The target is the monooxygenase component MmoB/DmpM from Bacillales.

Target sequence: MTVDQGQYVGMDLDKNGGPVVDAIVEAIQADNPGVELVDFNVYVKVKSPMKLLLRREKVEEALGRDWSMDELHVFMSSYFGFIEEWDEDHLVIRWNRDN

Starting minibinder sequence: SIKKILEKHGITLEVKYDKKKGTVLFFYDIQGVELSIIINTKNPDKSSSHELKINKDIILEFDYRFEGDLLIAIMTYIIKGKEYPLEIIIDLNN

The two are predicted to dock like this:
């Protein structure tokens, strides 16, 4: 039996981003198979146990055009966790840097 | 004194408002677990909540909302089953 410790990281994404936010969510789902989505009318909360990886390449694949990791700030209303990496290619959010 | 209770349990919080970037950072160190909650202030009609289970003894419930130019953050620390609520209000014009 696996004990769920409730240690999630993630972000809130503004649904006003439309297709761009849809592509970000799809990209997250592709690389984080344990991810949970909680749909609130105007935003979606994306929760991943212990770690969340977002790759620019996957967003571009889903969107069908070039996209910049810098544009994430436009649609991300909040995030929670420890940011291990945020560069041109990847965002990595982790639970507890020391673990 | 909630401040003493948090200190006794190894909970520190640093809050930084960057008006130019439009962000409020809540930086926690809870018994060696480092984590951040960052709120984008450029979308002031949003509210959200986060429940963070730090360890077997400590749960942080973090709720925020905007009222006009105020960001209101309500942090409920649940320590060994007992609740300790704390409210922080940030004036986004200052």
């Amino acid at each position: 039996m696996t004990v769920d410790q409730g240690q999630y990281v993630g972000m809130d994404l503004d649904k006003n981003g439309g297709p761009v936010v849809d592509a970000i969510v799809e990209a997250i789902q592709a690389d984080n198979p344990g991810v949970e989505l909680v749909d609130f009318n105007v935003y979606v909360k994306v929760k991943s146990p212990m770690k969340l990886l977002l790759r620019r390449e996957k967003v571009e694949e889903a969107l069908g055009r070039d996209w910049s990791m810098d544009e994430l700030h436009v649609f991300m209303s909040s995030y929670f966790g420890f940011i291990e990496e945020w560069d041109e290619d990847h965002l990595v959010i982790r639970w507890n840097r020391d673990n | 004194s909630i401040k003493k209770i948090l200190e006794k349990h190894g909970i520190t919080l640093e809050v930084k408002y960057d008006k130019k970037k439009g962000t409020v950072l809540f930086f926690y160190d809870i018994q060696g677990v480092e984590l951040s909650i960052i709120i984008n202030t450029k979308n002031p009609d949003k509210s959200s909540s986060h429940e963070l289970k730090i360890n077997k003894d400590i749960i942080l419930e973090f709720d925020y909302r905007f009222e006009g130019d105020l960001l209101i953050a309500i942090m409920t620390y649940i320590i060994k089953g007992k609740e300790y609520p704390l409210e922080i209000i940030i004036d986004l014009n200052n």

All structures and binding outcomes described here are computer predictions, not measurements.

## Design 1: Ser48→Leu

The binder replacement Ser48→Leu weakens predicted binding, so the starting sequence remains the parent, the best design so far. Ser48, on the binder's fourth strand, hydrogen-bonds to target Asp12, Tyr43 and Lys45. Leucine has no hydroxyl to offer this polar cluster, which may explain the loss, although the variant cannot be placed reliably on the target.

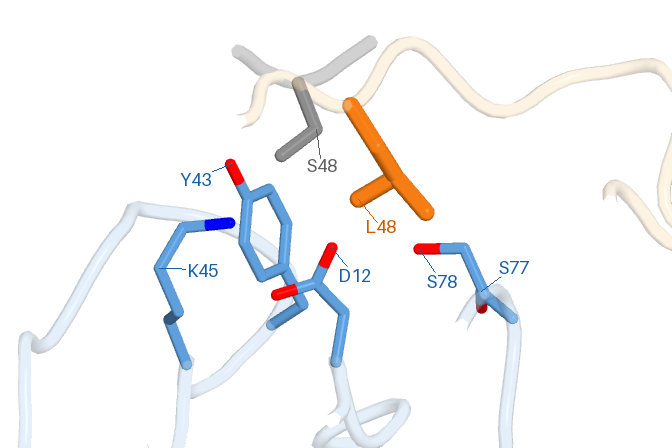
Ser48→Leu, with the old side chain in gray, the new one in orange, and target residues including Asp12, Tyr43 and Lys45 in blue. These views use one predicted model apiece and draw its polar contacts as dashes; the text goes by what most predictions agree on, which may be fewer bonds.

## Design 2: Lys46→Ile

With Lys46→Ile, the modelled interaction gets stronger, and this design becomes the parent. The lysine, in a binder loop, rests against target Val42, whereas isoleucine lies against Asp14, Tyr43 and Ser77. Among other shifts, binder Asn43 gains contact with target Ser77, and binder Ser48 settles against target Tyr43. A compact nonpolar side chain probably seats this loop better than a long, charged one.

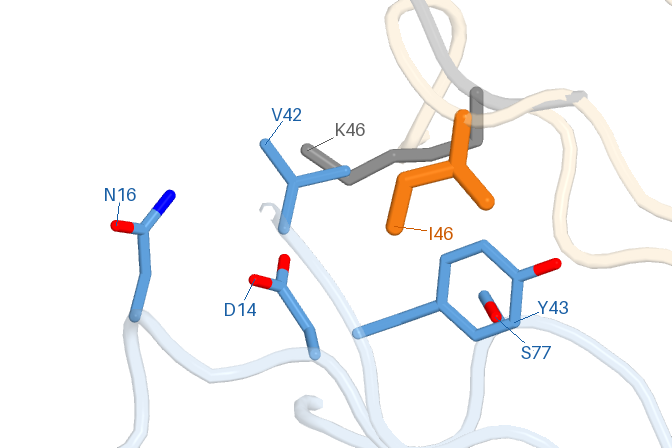
Lys46→Ile with target Asp14, Val42, Tyr43 and Ser77.

## Design 3: Asn43→Leu

Asn43→Leu ranks far better than the parent and is carried forward. In the same binder loop, asparagine hydrogen-bonds to target Asp14 and touches Ser77. Leucine gives up the hydrogen bond but fits against both residues. The gain suggests that covering this patch matters more than bonding to it, perhaps because a polar amide is costly to withdraw from water.

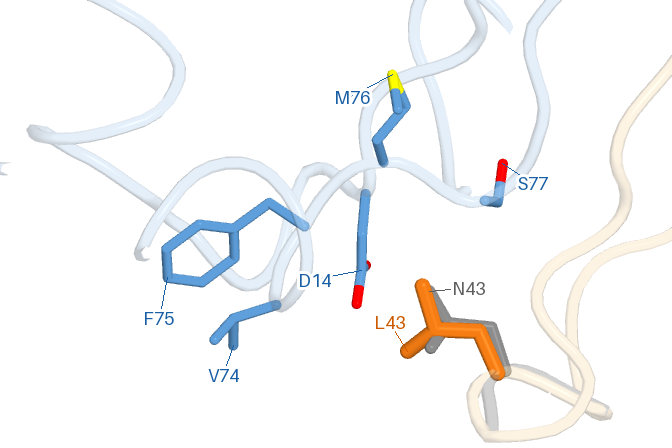
Asn43→Leu with target Asp14, Phe75 and Ser77.

## Design 4: Lys42→Leu

Predicted binding is weaker with Lys42→Leu, and the parent is kept. Neither side chain makes lasting contact with the target from this loop position. The only new interaction is a backbone hydrogen bond between binder Lys21 and target His73, so the contacts do not explain the decline.

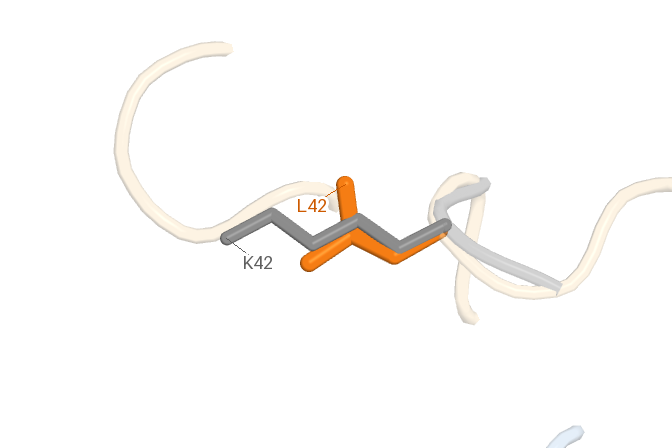
Lys42→Leu, with no target residue near enough to show.

## Design 5: Ser48→Thr

Ser48→Thr ranks worse and is dropped. Threonine keeps the hydrogen bond to target Asp12 and still touches Tyr43, but exchanges serine's bonds to Tyr43 and Lys45 for one to Ser78. Binder Tyr64 also gains a bond to the backbone of target Ser77. Since leucine fares worse too, the site appears to need both a hydroxyl and serine's small size.

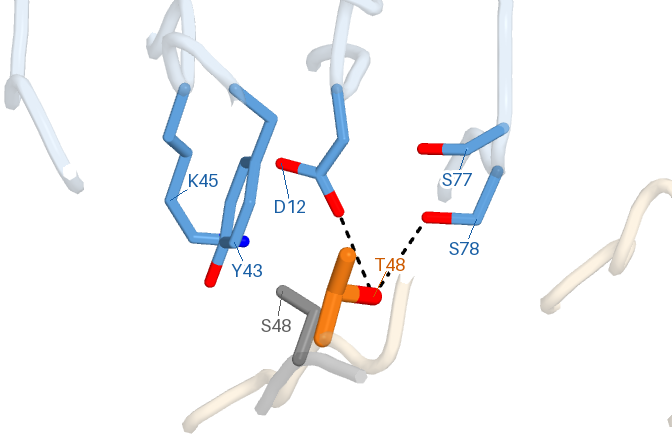
Ser48→Thr with target Asp12, Tyr43, Lys45 and Ser78.

## Design 6: Glu34→Ile

Glu34→Ile leaves predicted binding about the same, and the parent stands. On the binder's third strand, glutamate forms a salt bridge with target Arg97 and a backbone hydrogen bond with Asn96. Isoleucine instead leans on target Phe82 and Asn96, while binder Leu35 and Leu52 lose touch with target Trp95. The gains and losses may roughly cancel.

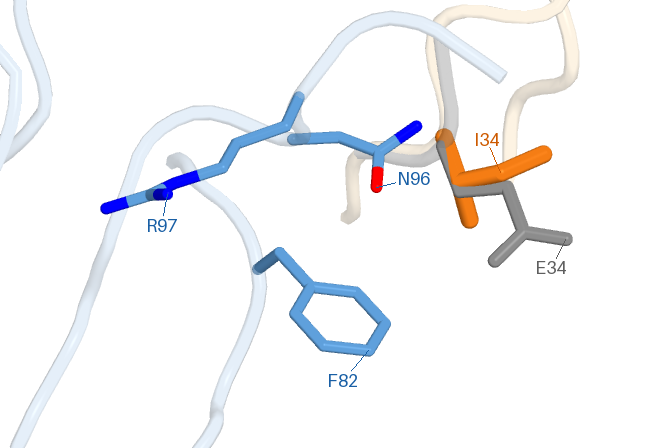
Glu34→Ile with target Phe82, Asn96 and Arg97.

## Design 7: Lys53→Ser

The modelled interaction gets weaker with Lys53→Ser, so lysine stays. On the fourth strand, a backbone hydrogen bond with target Gln7 gives way to simple contact with Gly6. Binder Glu34 also loses its backbone bond with target Asn96 and its salt bridge with Arg97. The cost may therefore be indirect, arising from a shift in how the binder sits.

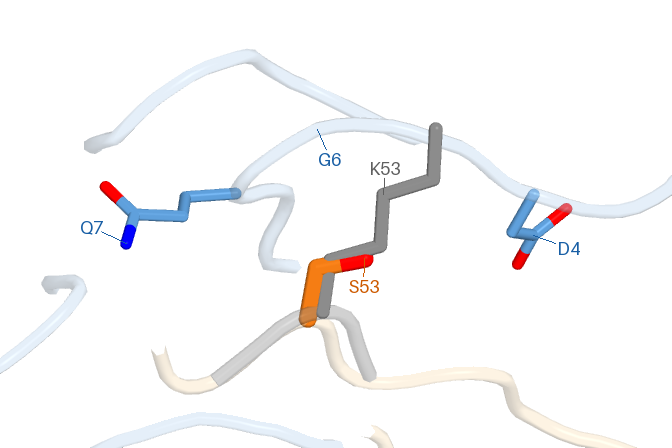
Lys53→Ser with target Asp4, Gly6 and Gln7.

## Design 8: Val33→Lys

Val33→Lys ranks far worse and is discarded. Valine, on the third strand, nestles against target Trp95 and Asn96, whereas lysine only grazes Gln7 and Arg97. The backbone bond between binder Glu34 and target Asn96 also disappears. The tryptophan's broad ring probably favors a short hydrophobic partner over a flexible side chain whose charge needs water.

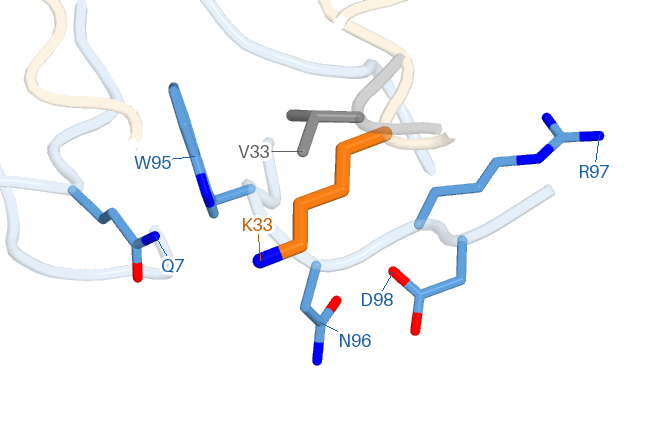
Val33→Lys with target Gln7, Trp95, Asn96 and Arg97.

## Design 9: Ser36→Thr

Ser36→Thr ranks about level with the parent and is not adopted. Both residues pair with target Gly81 through a hydrogen bond between backbones, and binder Ile38 adds a backbone bond with target Ser78. Because this third-strand position works through its main chain, an extra methyl group plausibly matters little.

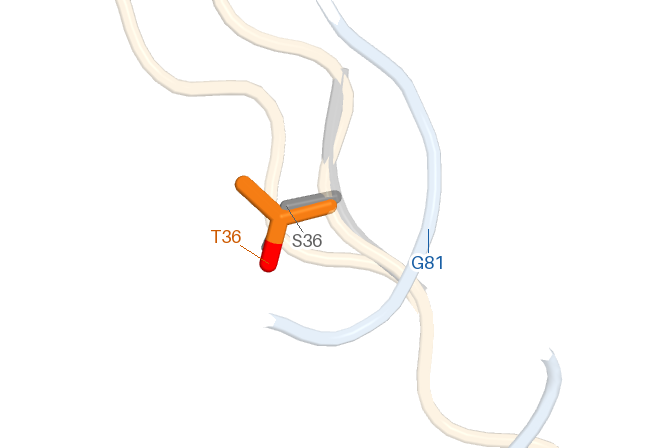
Ser36→Thr with target Gly81.

## Design 10: Leu43→Gln

Predicted binding is far weaker after Leu43→Gln, and leucine is retained. Glutamine still touches target Ser77 and hydrogen-bonds to the backbone of Val74, but loses leucine's contact with Asp14. Asparagine and glutamine each form a hydrogen bond here, yet both rank far below leucine, which supports a preference for nonpolar bulk.

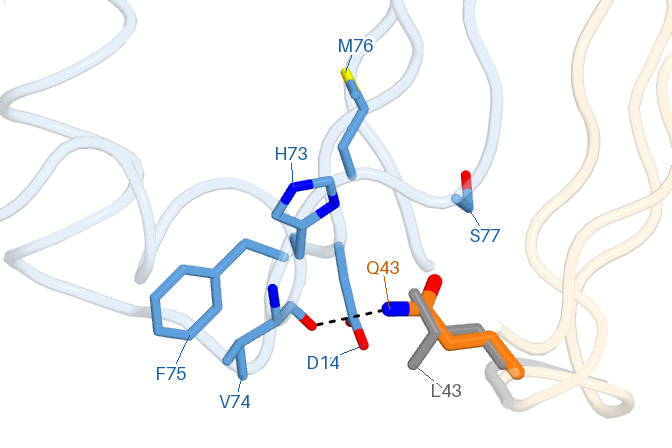
Leu43→Gln with target Asp14, Val74 and Ser77.

## Design 11: Lys53→Glu

Lys53→Glu weakens the modelled interaction and is set aside. In place of lysine's backbone bond with target Gln7, glutamate lies against Gly6 and pairs with its backbone. As with serine here, binder Glu34 loses its backbone bond with target Asn96 and its salt bridge with Arg97. Binder Leu35 also parts from target Trp95, again suggesting an effect beyond the replaced side chain.

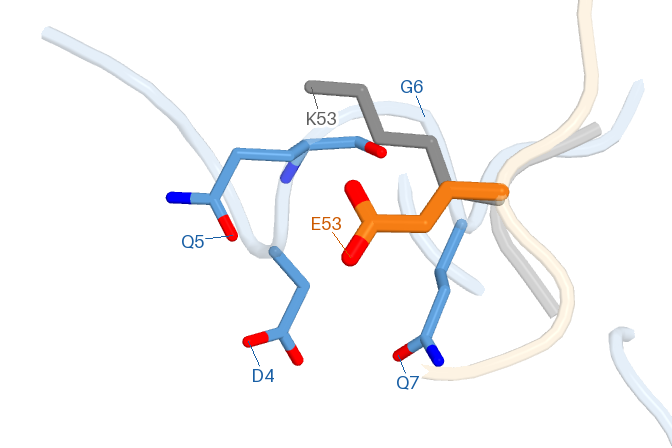
Lys53→Glu with target Asp4, Gln5, Gly6 and Gln7.

## Design 12: Ile38→Met

Predicted binding is stronger with Ile38→Met, which joins Leu43 and Ile46 in the new parent. Isoleucine, on the third strand, contacts target Tyr79 and pairs with its backbone. Methionine preserves both interactions, reaches target Met76 and Ser78, and adds a backbone bond with Ser78. Its longer, unbranched side chain probably follows this surface more closely. Meanwhile, binder Glu34 meets target Phe82 and gives up its backbone bond with Asn96 and its salt bridge with Arg97, so those links appear dispensable.

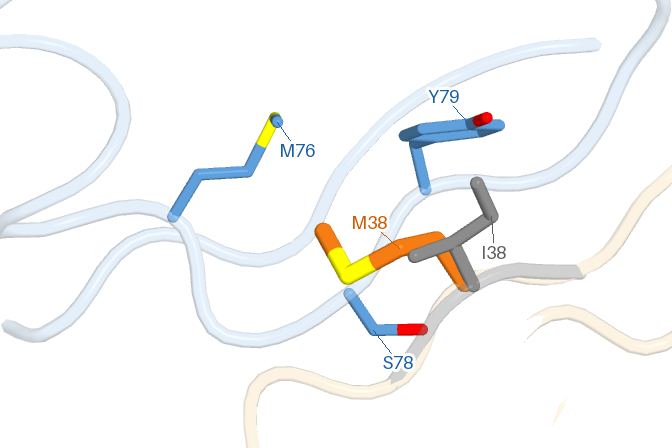
Ile38→Met with target Met76, Ser78 and Tyr79.

## Design 13: Lys53→Phe

The modelled interaction is essentially unchanged by Lys53→Phe, and the parent is kept. Phenylalanine maintains the backbone bond with target Gln7 and adds contact with Gln5. This polar stretch near the target's N-terminus seems to offer little reward for an aromatic ring.

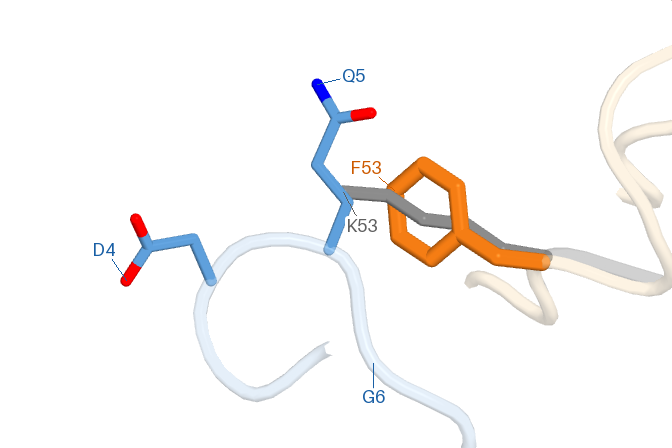
Lys53→Phe with target Asp4, Gln5 and Gly6.

## Design 14: Lys53→Glu

Lys53→Glu, now made in the parent carrying Met38, ranks about the same and is not retained. The backbone bond with target Gln7 is lost, and glutamate merely brushes target Asp4 through Gln7 and Trp95. The same replacement ranks worse in design 11, so its effect seems to depend on the surrounding interface more than on charge alone.

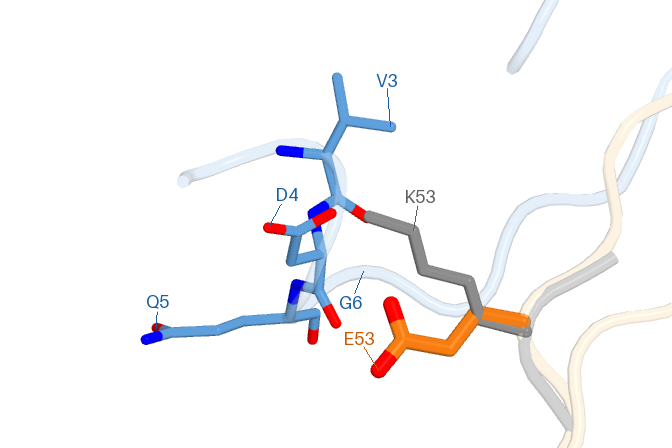
Lys53→Glu with target Val3, Asp4, Gln5 and Gly6.

## Design 15: Glu34→Lys

Predicted binding holds steady with Glu34→Lys, and glutamate stays. In this parent, glutamate touches target Phe82 and hydrogen-bonds to Asn96, while lysine makes only glancing contact with either. Tolerance of a charge reversal, and earlier of isoleucine, suggests that this side chain contributes little.

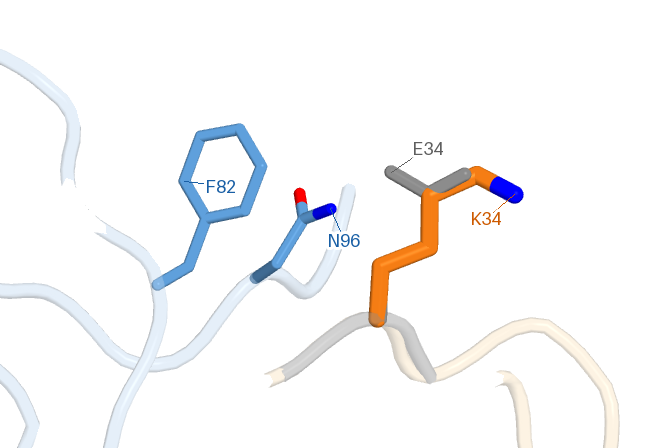
Glu34→Lys with target Phe82 and Asn96.

## Design 16: Ser47→Asp

Ser47→Asp ranks alongside the parent and is not carried forward. Both side chains only skim target Tyr43 from the binder loop, so the added charge probably remains in water. Binder Lys53 loses its backbone bond with target Gln7 at no evident cost.

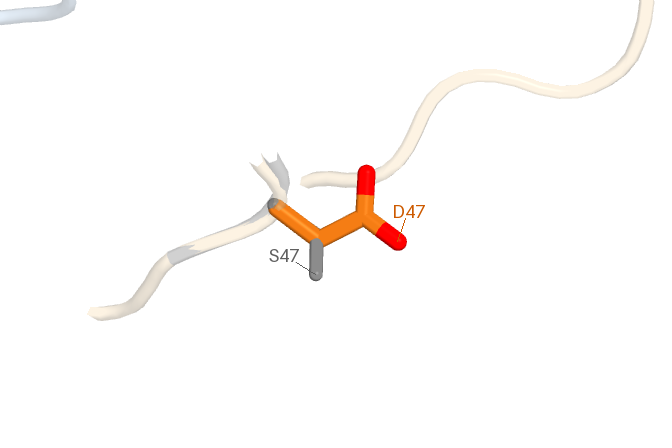
Ser47→Asp, with no target residue close enough to appear.

## Design 17: Ile46→Leu

With Ile46→Leu, the modelled interaction is about as strong as before, and isoleucine remains. Leucine keeps the contacts with target Asp14 and Ser77 but trades Tyr43 for Val42. Either aliphatic shape appears able to cover this patch.

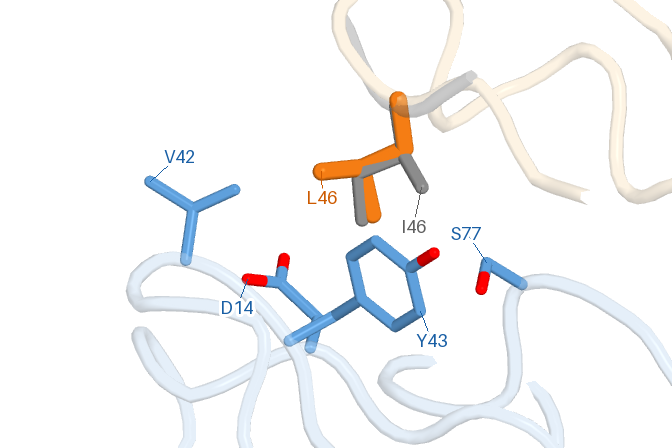
Ile46→Leu with target Asp14, Val42, Tyr43 and Ser77.

## Design 18: Val15→Ile

Val15→Ile makes no appreciable difference to predicted binding, leaving the parent in place. Neither residue engages the target consistently from the binder's first strand, which fits a neutral result for so conservative a replacement.

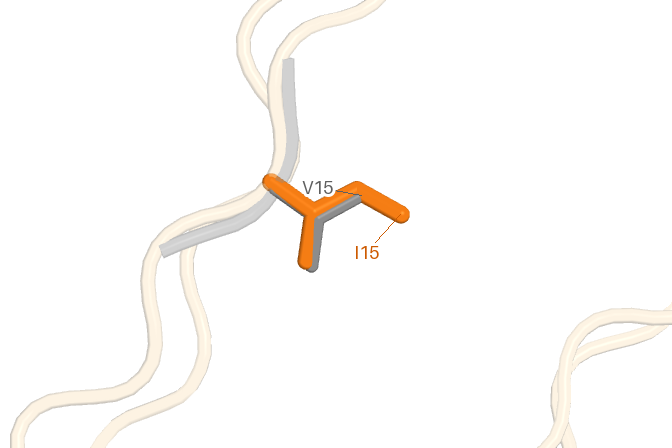
Val15→Ile, with no target residue in range to be drawn.

## Best design and target preferences

Design 12 is the best overall. It carries Asn43→Leu + Lys46→Ile + Ile38→Met and ranks far better than the starting binder.

Final sequence: SIKKILEKHGITLEVKYDKKKGTVLFFYDIQGVELSIMINTKLPDISSSHELKINKDIILEFDYRFEGDLLIAIMTYIIKGKEYPLEIIIDLNN

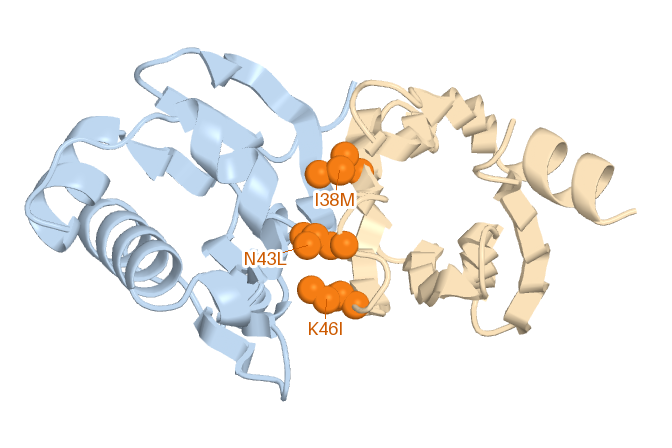
The whole final complex, with the target in pale blue, the binder in pale orange, and the side chains of binder Met38, Leu43 and Ile46 as orange spheres.

The predictions favor a binder whose third strand pairs with the target backbone, joining binder Ser36, Met38 and Asn40 to target Gly81, Tyr79 and Ser77, respectively. Along this strand, flexible methionine is preferred to isoleucine at position 38. The adjoining loop does best with aliphatic side chains over target Asp14 and Ser77: leucine at binder position 43, and isoleucine or leucine at 46.

Elsewhere, the modelled interface favors a compact hydrophobic residue at binder position 33, which meets target Trp95 together with binder Leu35 and Ile54. Binder Ile37, His50 and Leu52 cover target Phe80, although no replacement tests them. The polar cluster of target Asp12, Tyr43 and Lys45 is best served by a small hydroxyl, that of binder Ser48.

Binder positions 15, 34, 36 and 47 tolerate the replacements tried without a predicted gain, and nothing tried at 53 improves on lysine. The predictions argue most strongly against lysine at 33 and polar amides at 43, and also against enlarging Ser48 or placing leucine at 42, where it finds no steady partner on the target.